The target was ribonuclease U2 from Tilletia.

Target sequence: MQIYATSIAVLGLVSTAFAASGVPSSTNCNGRTYTSDDISTAIDAAVQDKASGHLVDDYPHMYYVEPSEGITLSCSGSGPYYEFPLVKNGPYYSTKSNYVSPGPDRVIYTGNGIFCADVTHIGSGSSTFGQCDDAGSSSGGGYYYKRQADH

Starting nanobody, numbered sequentially rather than by an antibody scheme: QVQLVETGGGLVQAGGSLRLSCAASGNNFKSFEFGWYRQAPGKQRELVAAITRNGQAAYADSVQGRFTISRDNAKNAVYLQMNSLTPEDTAVYFCNAERARRRGSGSAKDYWGQGTQVTVSS

The two are predicted to dock like this:
Amino acid sequence: MQIYATSIAVLGLVSTAFAASGVPSSTNCNGRTYTSDDISTAIDAAVQDKASGHLVDDYPHMYYVEPSEGITLSCSGSGPYYEFPLVKNGPYYSTKSNYVSPGPDRVIYTGNGIFCADVTHIGSGSSTFGQCDDAGSSSGGGYYYKRQADH
Amino acid sequence: QVQLVETGGGLVQAGGSLRLSCAASGNNFKSFEFGWYRQAPGKQRELVAAITRNGQAAYADSVQGRFTISRDNAKNAVYLQMNSLTPEDTAVYFCNAERARRRGSGSAKDYWGQGTQVTVSS
Repeated sequence: MQIYATSIAVLGLVSTAFAASGVPSSTNCNGRTYTSDDISTAIDAAVQDKASGHLVDDYPHMYYVEPSEGITLSCSGSGPYYEFPLVKNGPYYSTKSNYVSPGPDRVIYTGNGIFCADVTHIGSGSSTFGQCDDAGSSSGGGYYYKRQADH
Repeated sequence: QVQLVETGGGLVQAGGSLRLSCAASGNNFKSFEFGWYRQAPGKQRELVAAITRNGQAAYADSVQGRFTISRDNAKNAVYLQMNSLTPEDTAVYFCNAERARRRGSGSAKDYWGQGTQVTVSS
């Protein structure tokens, strides 16, 4: 806890002012597998895009908890929450001149970058989410991967 | 559509306090969720505090316990009370509004003010 003024001189390290936290080691959204790096990349980009005022295809935007969907949020607190597309080899990016579909999968997070849930569009309604199957730790691939293979 | 105007910035000594106001003009103030962001020179803009339409608030770790966001639906205003200020709080502070919307309805729309300068001298 030394001098604040001297730490500012190392701007390269200050670029870590935000980093996603609470991210699972992986998730599976209806057969699409994402790594912790994919999830972290999405959250980091989402926080930046919102803070800069440069939304990507109307993302990120606030996520509304719908109790009937049964989504469990791993983050503490009561919101506000946000959603951003979860894609492989992200972050999600799209422009009017080069449209890219956001796909069905989303990461839910708090405005300061805490992970809350991975969700996917399911069911009969286009706006309905179900929860993706998150892995708990780096060793948590056994049963989770086996169940996906049974599909 | 909403327009946002921030006021209350200025120069203050470390340890001091300031109260920022964000006046929102336009219809349906109650349907918006608001945030305060700040941007220091050479840095990216960051979230400071956010408040839902129902009055629930969240804060960046760096300001937790020192800053308080509030809203007054009768006056169409959002406030940021900033206590125990340090030079690291020096920044332009921006008000942000996002219309609360049901899932699957309409496009998301963000509104931003022009910002108000806060300078904390040591």

Every structure and binding outcome here came from a prediction, and none was measured.

The first candidate was D110S, and as a result of that swap, predicted affinity fell sharply. In the binder's CDR3, D110 had formed a salt bridge with target K50 and rested against target L55. With serine there, the complex could not be placed reliably. Serine may have been too short to serve as a partner for the lysine. The starting design stayed.

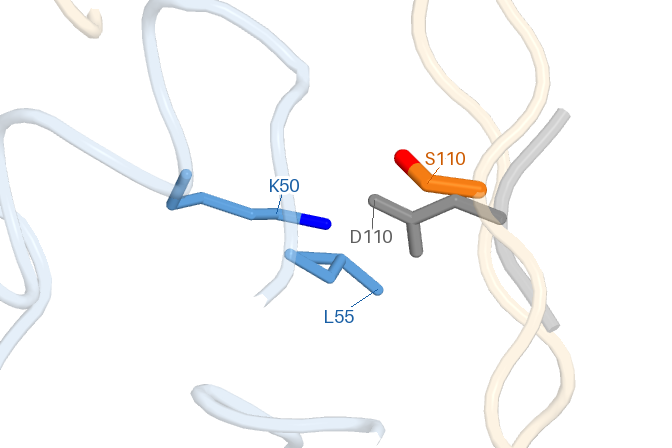
D110S near target K50 and L55, with the old side chain in gray, the new one in orange and target residues in blue. Only one of the repeated predictions is pictured each time, with dashes for its possible hydrogen bonds; the text follows the consensus of the predictions, so the two can differ.

Binding was next evaluated for F32N/E33N/T52D, which improved it in the prediction. In CDR1, position 32 had no consistent contact before or after, while N33 did what the glutamate had done, lying against target M62 and hydrogen bonding to target Y64. In CDR2, D52 kept the threonine's contact with target P80 and also reached M62. Elsewhere, binder A108 lost contact with target D58. The Y64 bond evidently needed no charge, but no single swap could be credited with the gain. All three were carried forward.

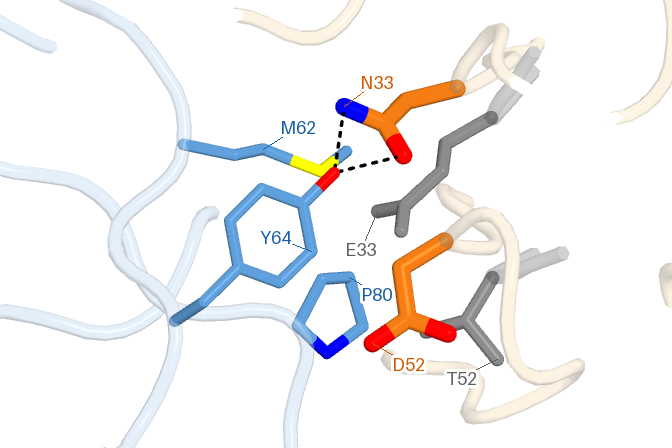
E33N and T52D beside target M62, Y64 and P80.

The outcome of A108S was no real change in predicted binding. This CDR3 alanine had sat against target H61, whereas the serine hydrogen bonded through its backbone to target D58. One modest contact seemed to have been traded for another, and the alanine was kept.

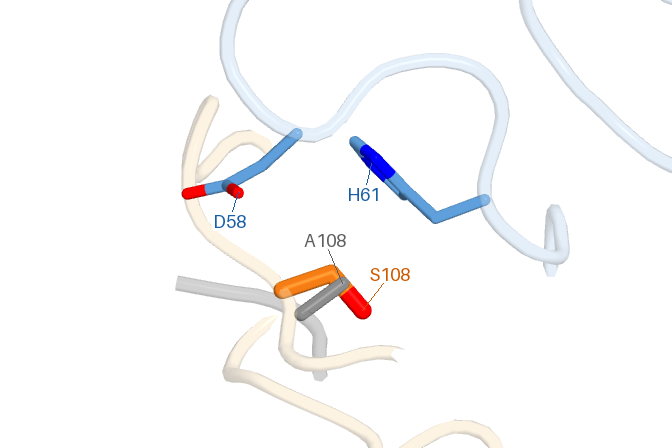
A108S with target D58 and H61.

The D110T variant's modelled grip was far looser than that of the best design so far. As with serine, an arrangement with contacts to target K50 and L55 gave way to one too uncertain to interpret. Threonine holds its hydroxyl as close to the backbone as serine does, so its extra methyl probably did nothing to help it reach the lysine. The swap was dropped.

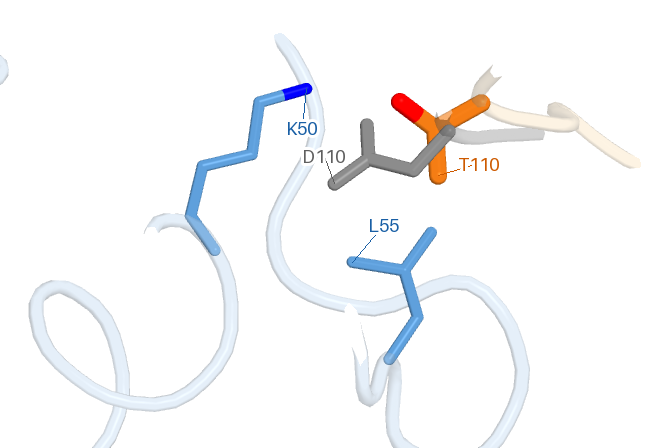
D110T beside target K50 and L55.

With N33F, computed affinity decreased. The phenylalanine stayed against target M62 and added target P80, but it could not make the asparagine's hydrogen bond to Y64. Binder Q56 also stopped resting against target S78. The extra hydrophobic contact apparently did not pay for those losses, so N33 remained.

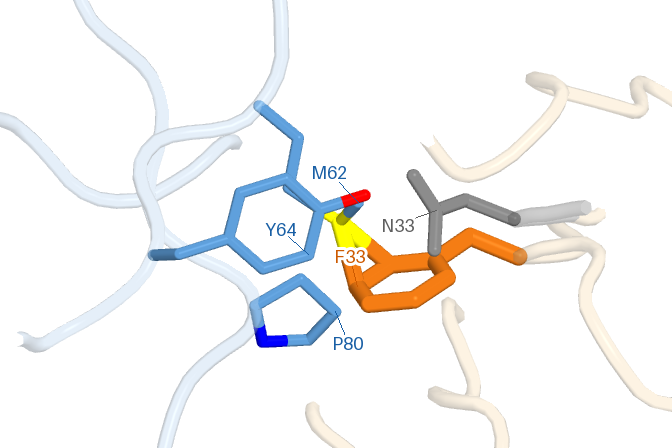
N33F among target M62, Y64 and P80.

Next came Q56N, which helped predicted binding. In CDR2, the glutamine had lain along target S78 and G79, hydrogen bonding to S78 and to the backbone of G79. Asparagine touched both residues too, but bonded to the backbone of S78. The same amide on a side chain one carbon shorter may have fitted this loop better, with less flexibility to give up on binding. Q56N joined the best design so far.

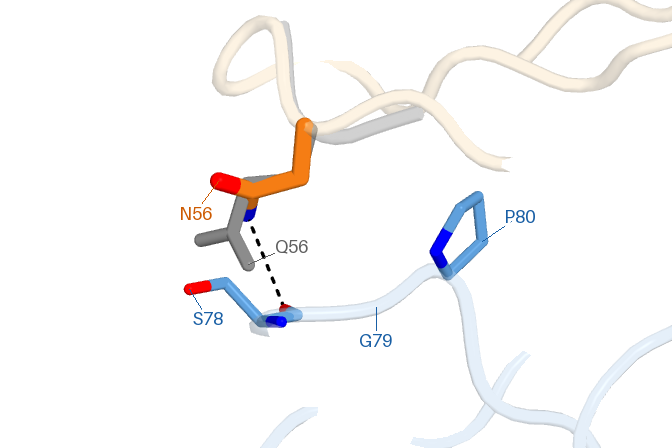
Q56N next to target S78, G79 and P80.

The outcome of D110N was a gain in predicted binding. The salt bridge to target K50 became a hydrogen bond, and the contact with target L55 went away. Meanwhile, binder R103 gained a hydrogen bond to the backbone of target S127, and binder N96 lost one to K50. Taken with the serine and threonine results, this suggested that position 110 needed aspartate's reach and shape more than its charge. Asparagine preserves both, though the gain could also have come from the shifts elsewhere. The swap was kept.

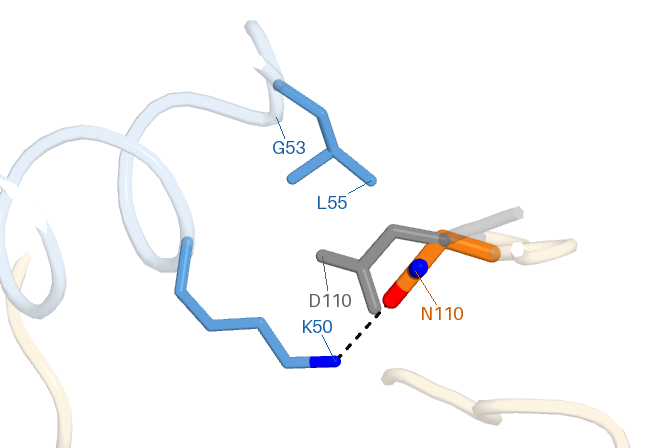
D110N with target K50, G53 and L55.

The Y59H/R103L/N110K variant's predicted hold on the target was much weaker. Beforehand, the backbone of Y59 in CDR2 had hydrogen bonded to target N112, and binder N110 had bonded to target K50. R103 in CDR3 had been especially busy, with a salt bridge to target E69, hydrogen bonds to the backbones of Y64 and S127, and a contact with F129. The variant gave no trustworthy binding geometry. Leucine cannot make arginine's polar contacts, and a lysine facing K50 could be repelled, but the blame could not be divided among the swaps. None was kept.

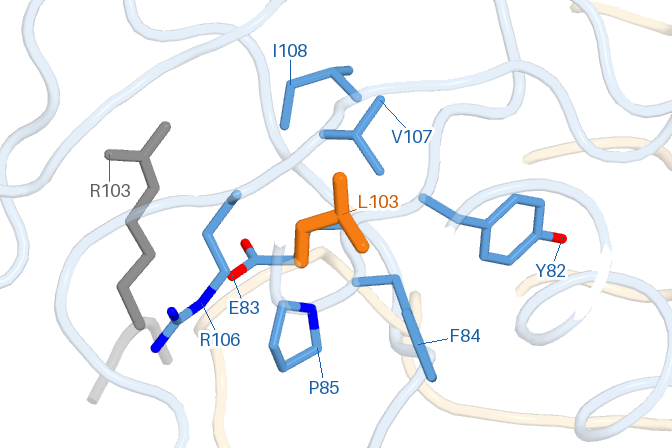
R103L, with the variant laid onto the earlier design's pose, and target Y82 to P85 and R106 to I108 drawn.

As a result of A57T/S107G/N110D, predicted affinity dropped. Position 57 in CDR2 only grazed target G79 and P80 either way. In CDR3, S107 had just brushed target D58, and the glycine made a backbone hydrogen bond to it. D110 recovered its salt bridge to target K50 and its contact with L55, and binder N96 again bonded to K50. Undoing the earlier D110N gain was a plausible cause despite the added contacts, although the other swaps may have contributed. The candidate was set aside.

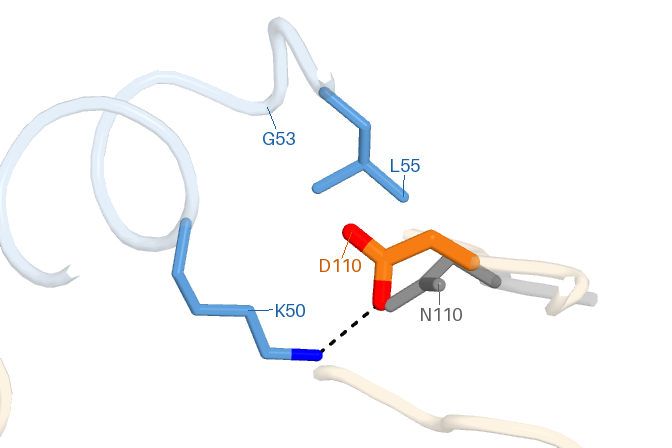
N110D near target K50, G53 and L55.

Binding was then modelled for D52V/R101Y/G106L, which hurt it badly. Locally, little changed. V52 still met target P80, and Y101 in CDR3 kept the arginine's hydrogen bond and packing with target H61. Also in CDR3, G106 had skimmed target D58, while the leucine found no lasting partner. Farther away, binder N56 lost its hold on target S78 and framework L47 lost target N112, though binder N96 gained a bond to target K50. This looked like a shift in how the nanobody sat, and all three swaps were discarded.

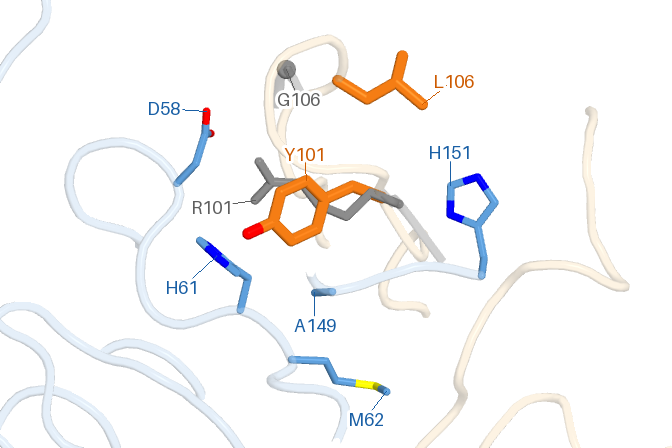
R101Y and G106L, with target residues including D58, H61 and M62.

The outcome of R99Y was a large loss of predicted binding. This CDR3 arginine had made only a glancing contact with target M62, and the tyrosine made no consistent one. The contacts did not explain so large a drop, though an effect on the loop's shape or charge was possible. R99 stayed.

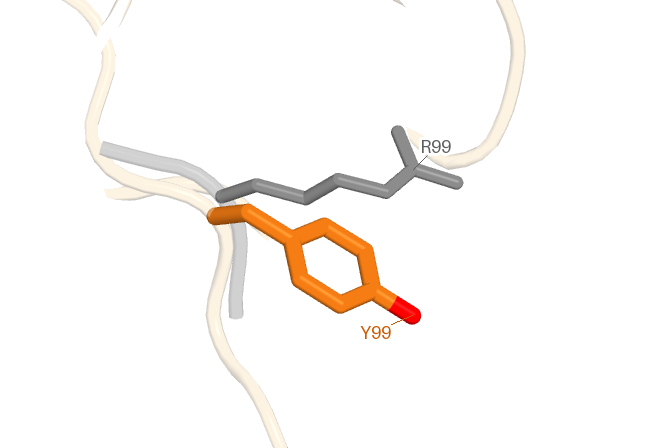
R99Y, with no target residue close enough to be drawn.

The R53S variant's computed grip was about as tight as before. In the best design so far, this CDR2 arginine had no stable partner on the target, and neither did the serine, which probably explained the tolerance. Binder N56 lost its hydrogen bond to the backbone of target S78 at no evident cost. The swap was not adopted.

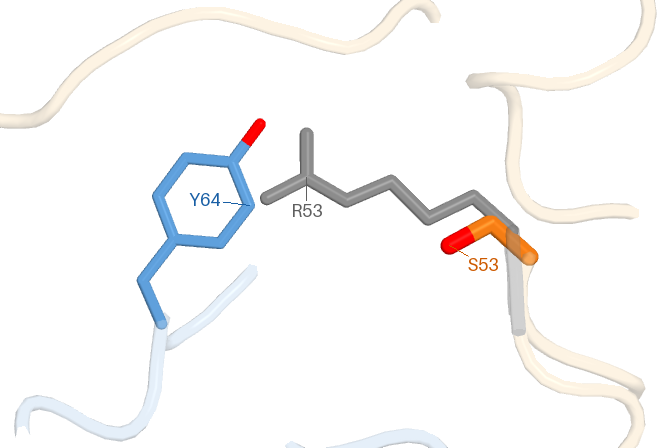
R53S with target Y64.

Following D52E, predicted affinity decreased steeply. Both acids touched target P80, but with the longer one, binder N56 lost its bond to the backbone of target S78 and its contact with G79, and binder L47 lost target N112. New contacts from binder Y37 and N96 to target K50 did not compensate. Since the charge was unchanged, the extra carbon presumably unsettled the fit around CDR2. D52 was retained.

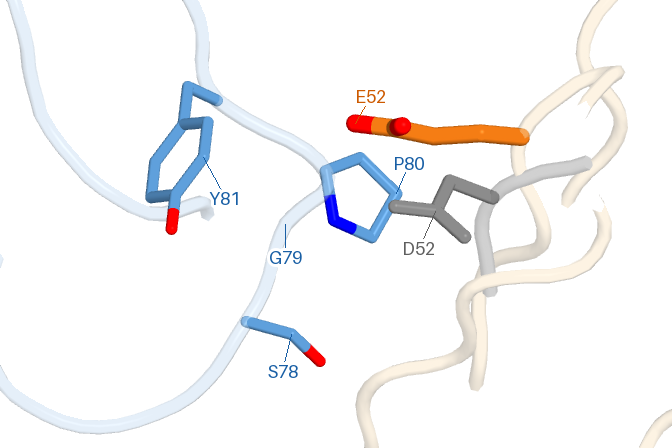
D52E beside target S78, G79, P80 and Y81.

Binding was also computed for S107D, which weakened it greatly. Serine and aspartate each made only marginal contact with target D58, but the swap put two negative charges near each other, and repulsion needs no close packing. That was the likeliest explanation. Binder R103 also lost its bond to the backbone of target S127, while binder N96 gained one to target K50. The serine stayed.

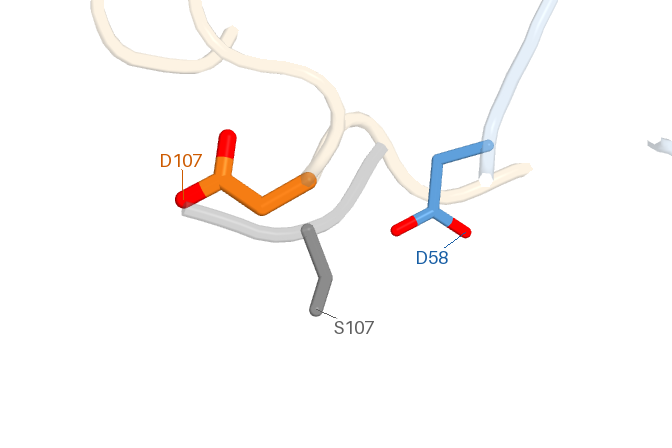
S107D near target D58.

The outcome of S107R was essentially unchanged predicted binding. Arginine settled against target D58 more fully than serine had, but formed no salt bridge, and binder R103 again lost its bond to target S127. The two effects may have cancelled. Losing that bond harmlessly here also pointed to charge as the trouble with aspartate. The swap was not carried forward.

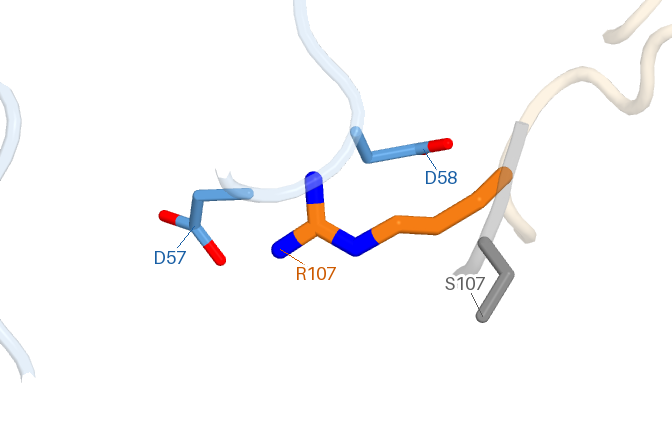
S107R with target D57 and D58.

The best design overall was F32N/E33N/T52D/Q56N/D110N. It was predicted to bind far better than the starting nanobody, with a confidently modelled interface.

Final sequence: QVQLVETGGGLVQAGGSLRLSCAASGNNFKSNNFGWYRQAPGKQRELVAAIDRNGNAAYADSVQGRFTISRDNAKNAVYLQMNSLTPEDTAVYFCNAERARRRGSGSAKNYWGQGTQVTVSS

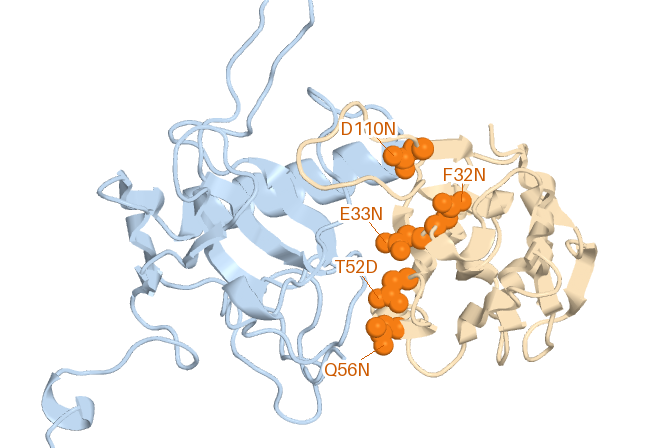
The whole final complex, with the target in pale blue, the binder in pale orange and the side chains that differ from the start as orange spheres.

For this target, the predictions favored a binder whose CDR3 supplied well-placed polar and charged groups. Binder E98 formed a salt bridge with target K50 and lay against H61 and M62, binder R101 engaged target H61, and binder R103 tied together target E69, Y64, S127 and F129. None of those three was changed alone, so their importance was inferred mainly from contacts. At binder position 110, facing target K50, asparagine did best and aspartate came next.

Around target M62 and the S78 to P80 loop, the predictions favored compact polar side chains on the binder: asparagine over phenylalanine at 33, aspartate over glutamate at 52, and asparagine over glutamine at 56. Binder A50, Y59 and A108, along with framework Y37, R45, L47 and W112, completed the interface.

The predictions argued against serine or threonine at 110, an acid at 107 near target D58, a longer acid at 52, and the aromatic swaps at 33 and 99. They also gave no reason to chase extra contacts for their own sake, since both gains traced to a single swap came from small changes to a polar side chain that already touched the target.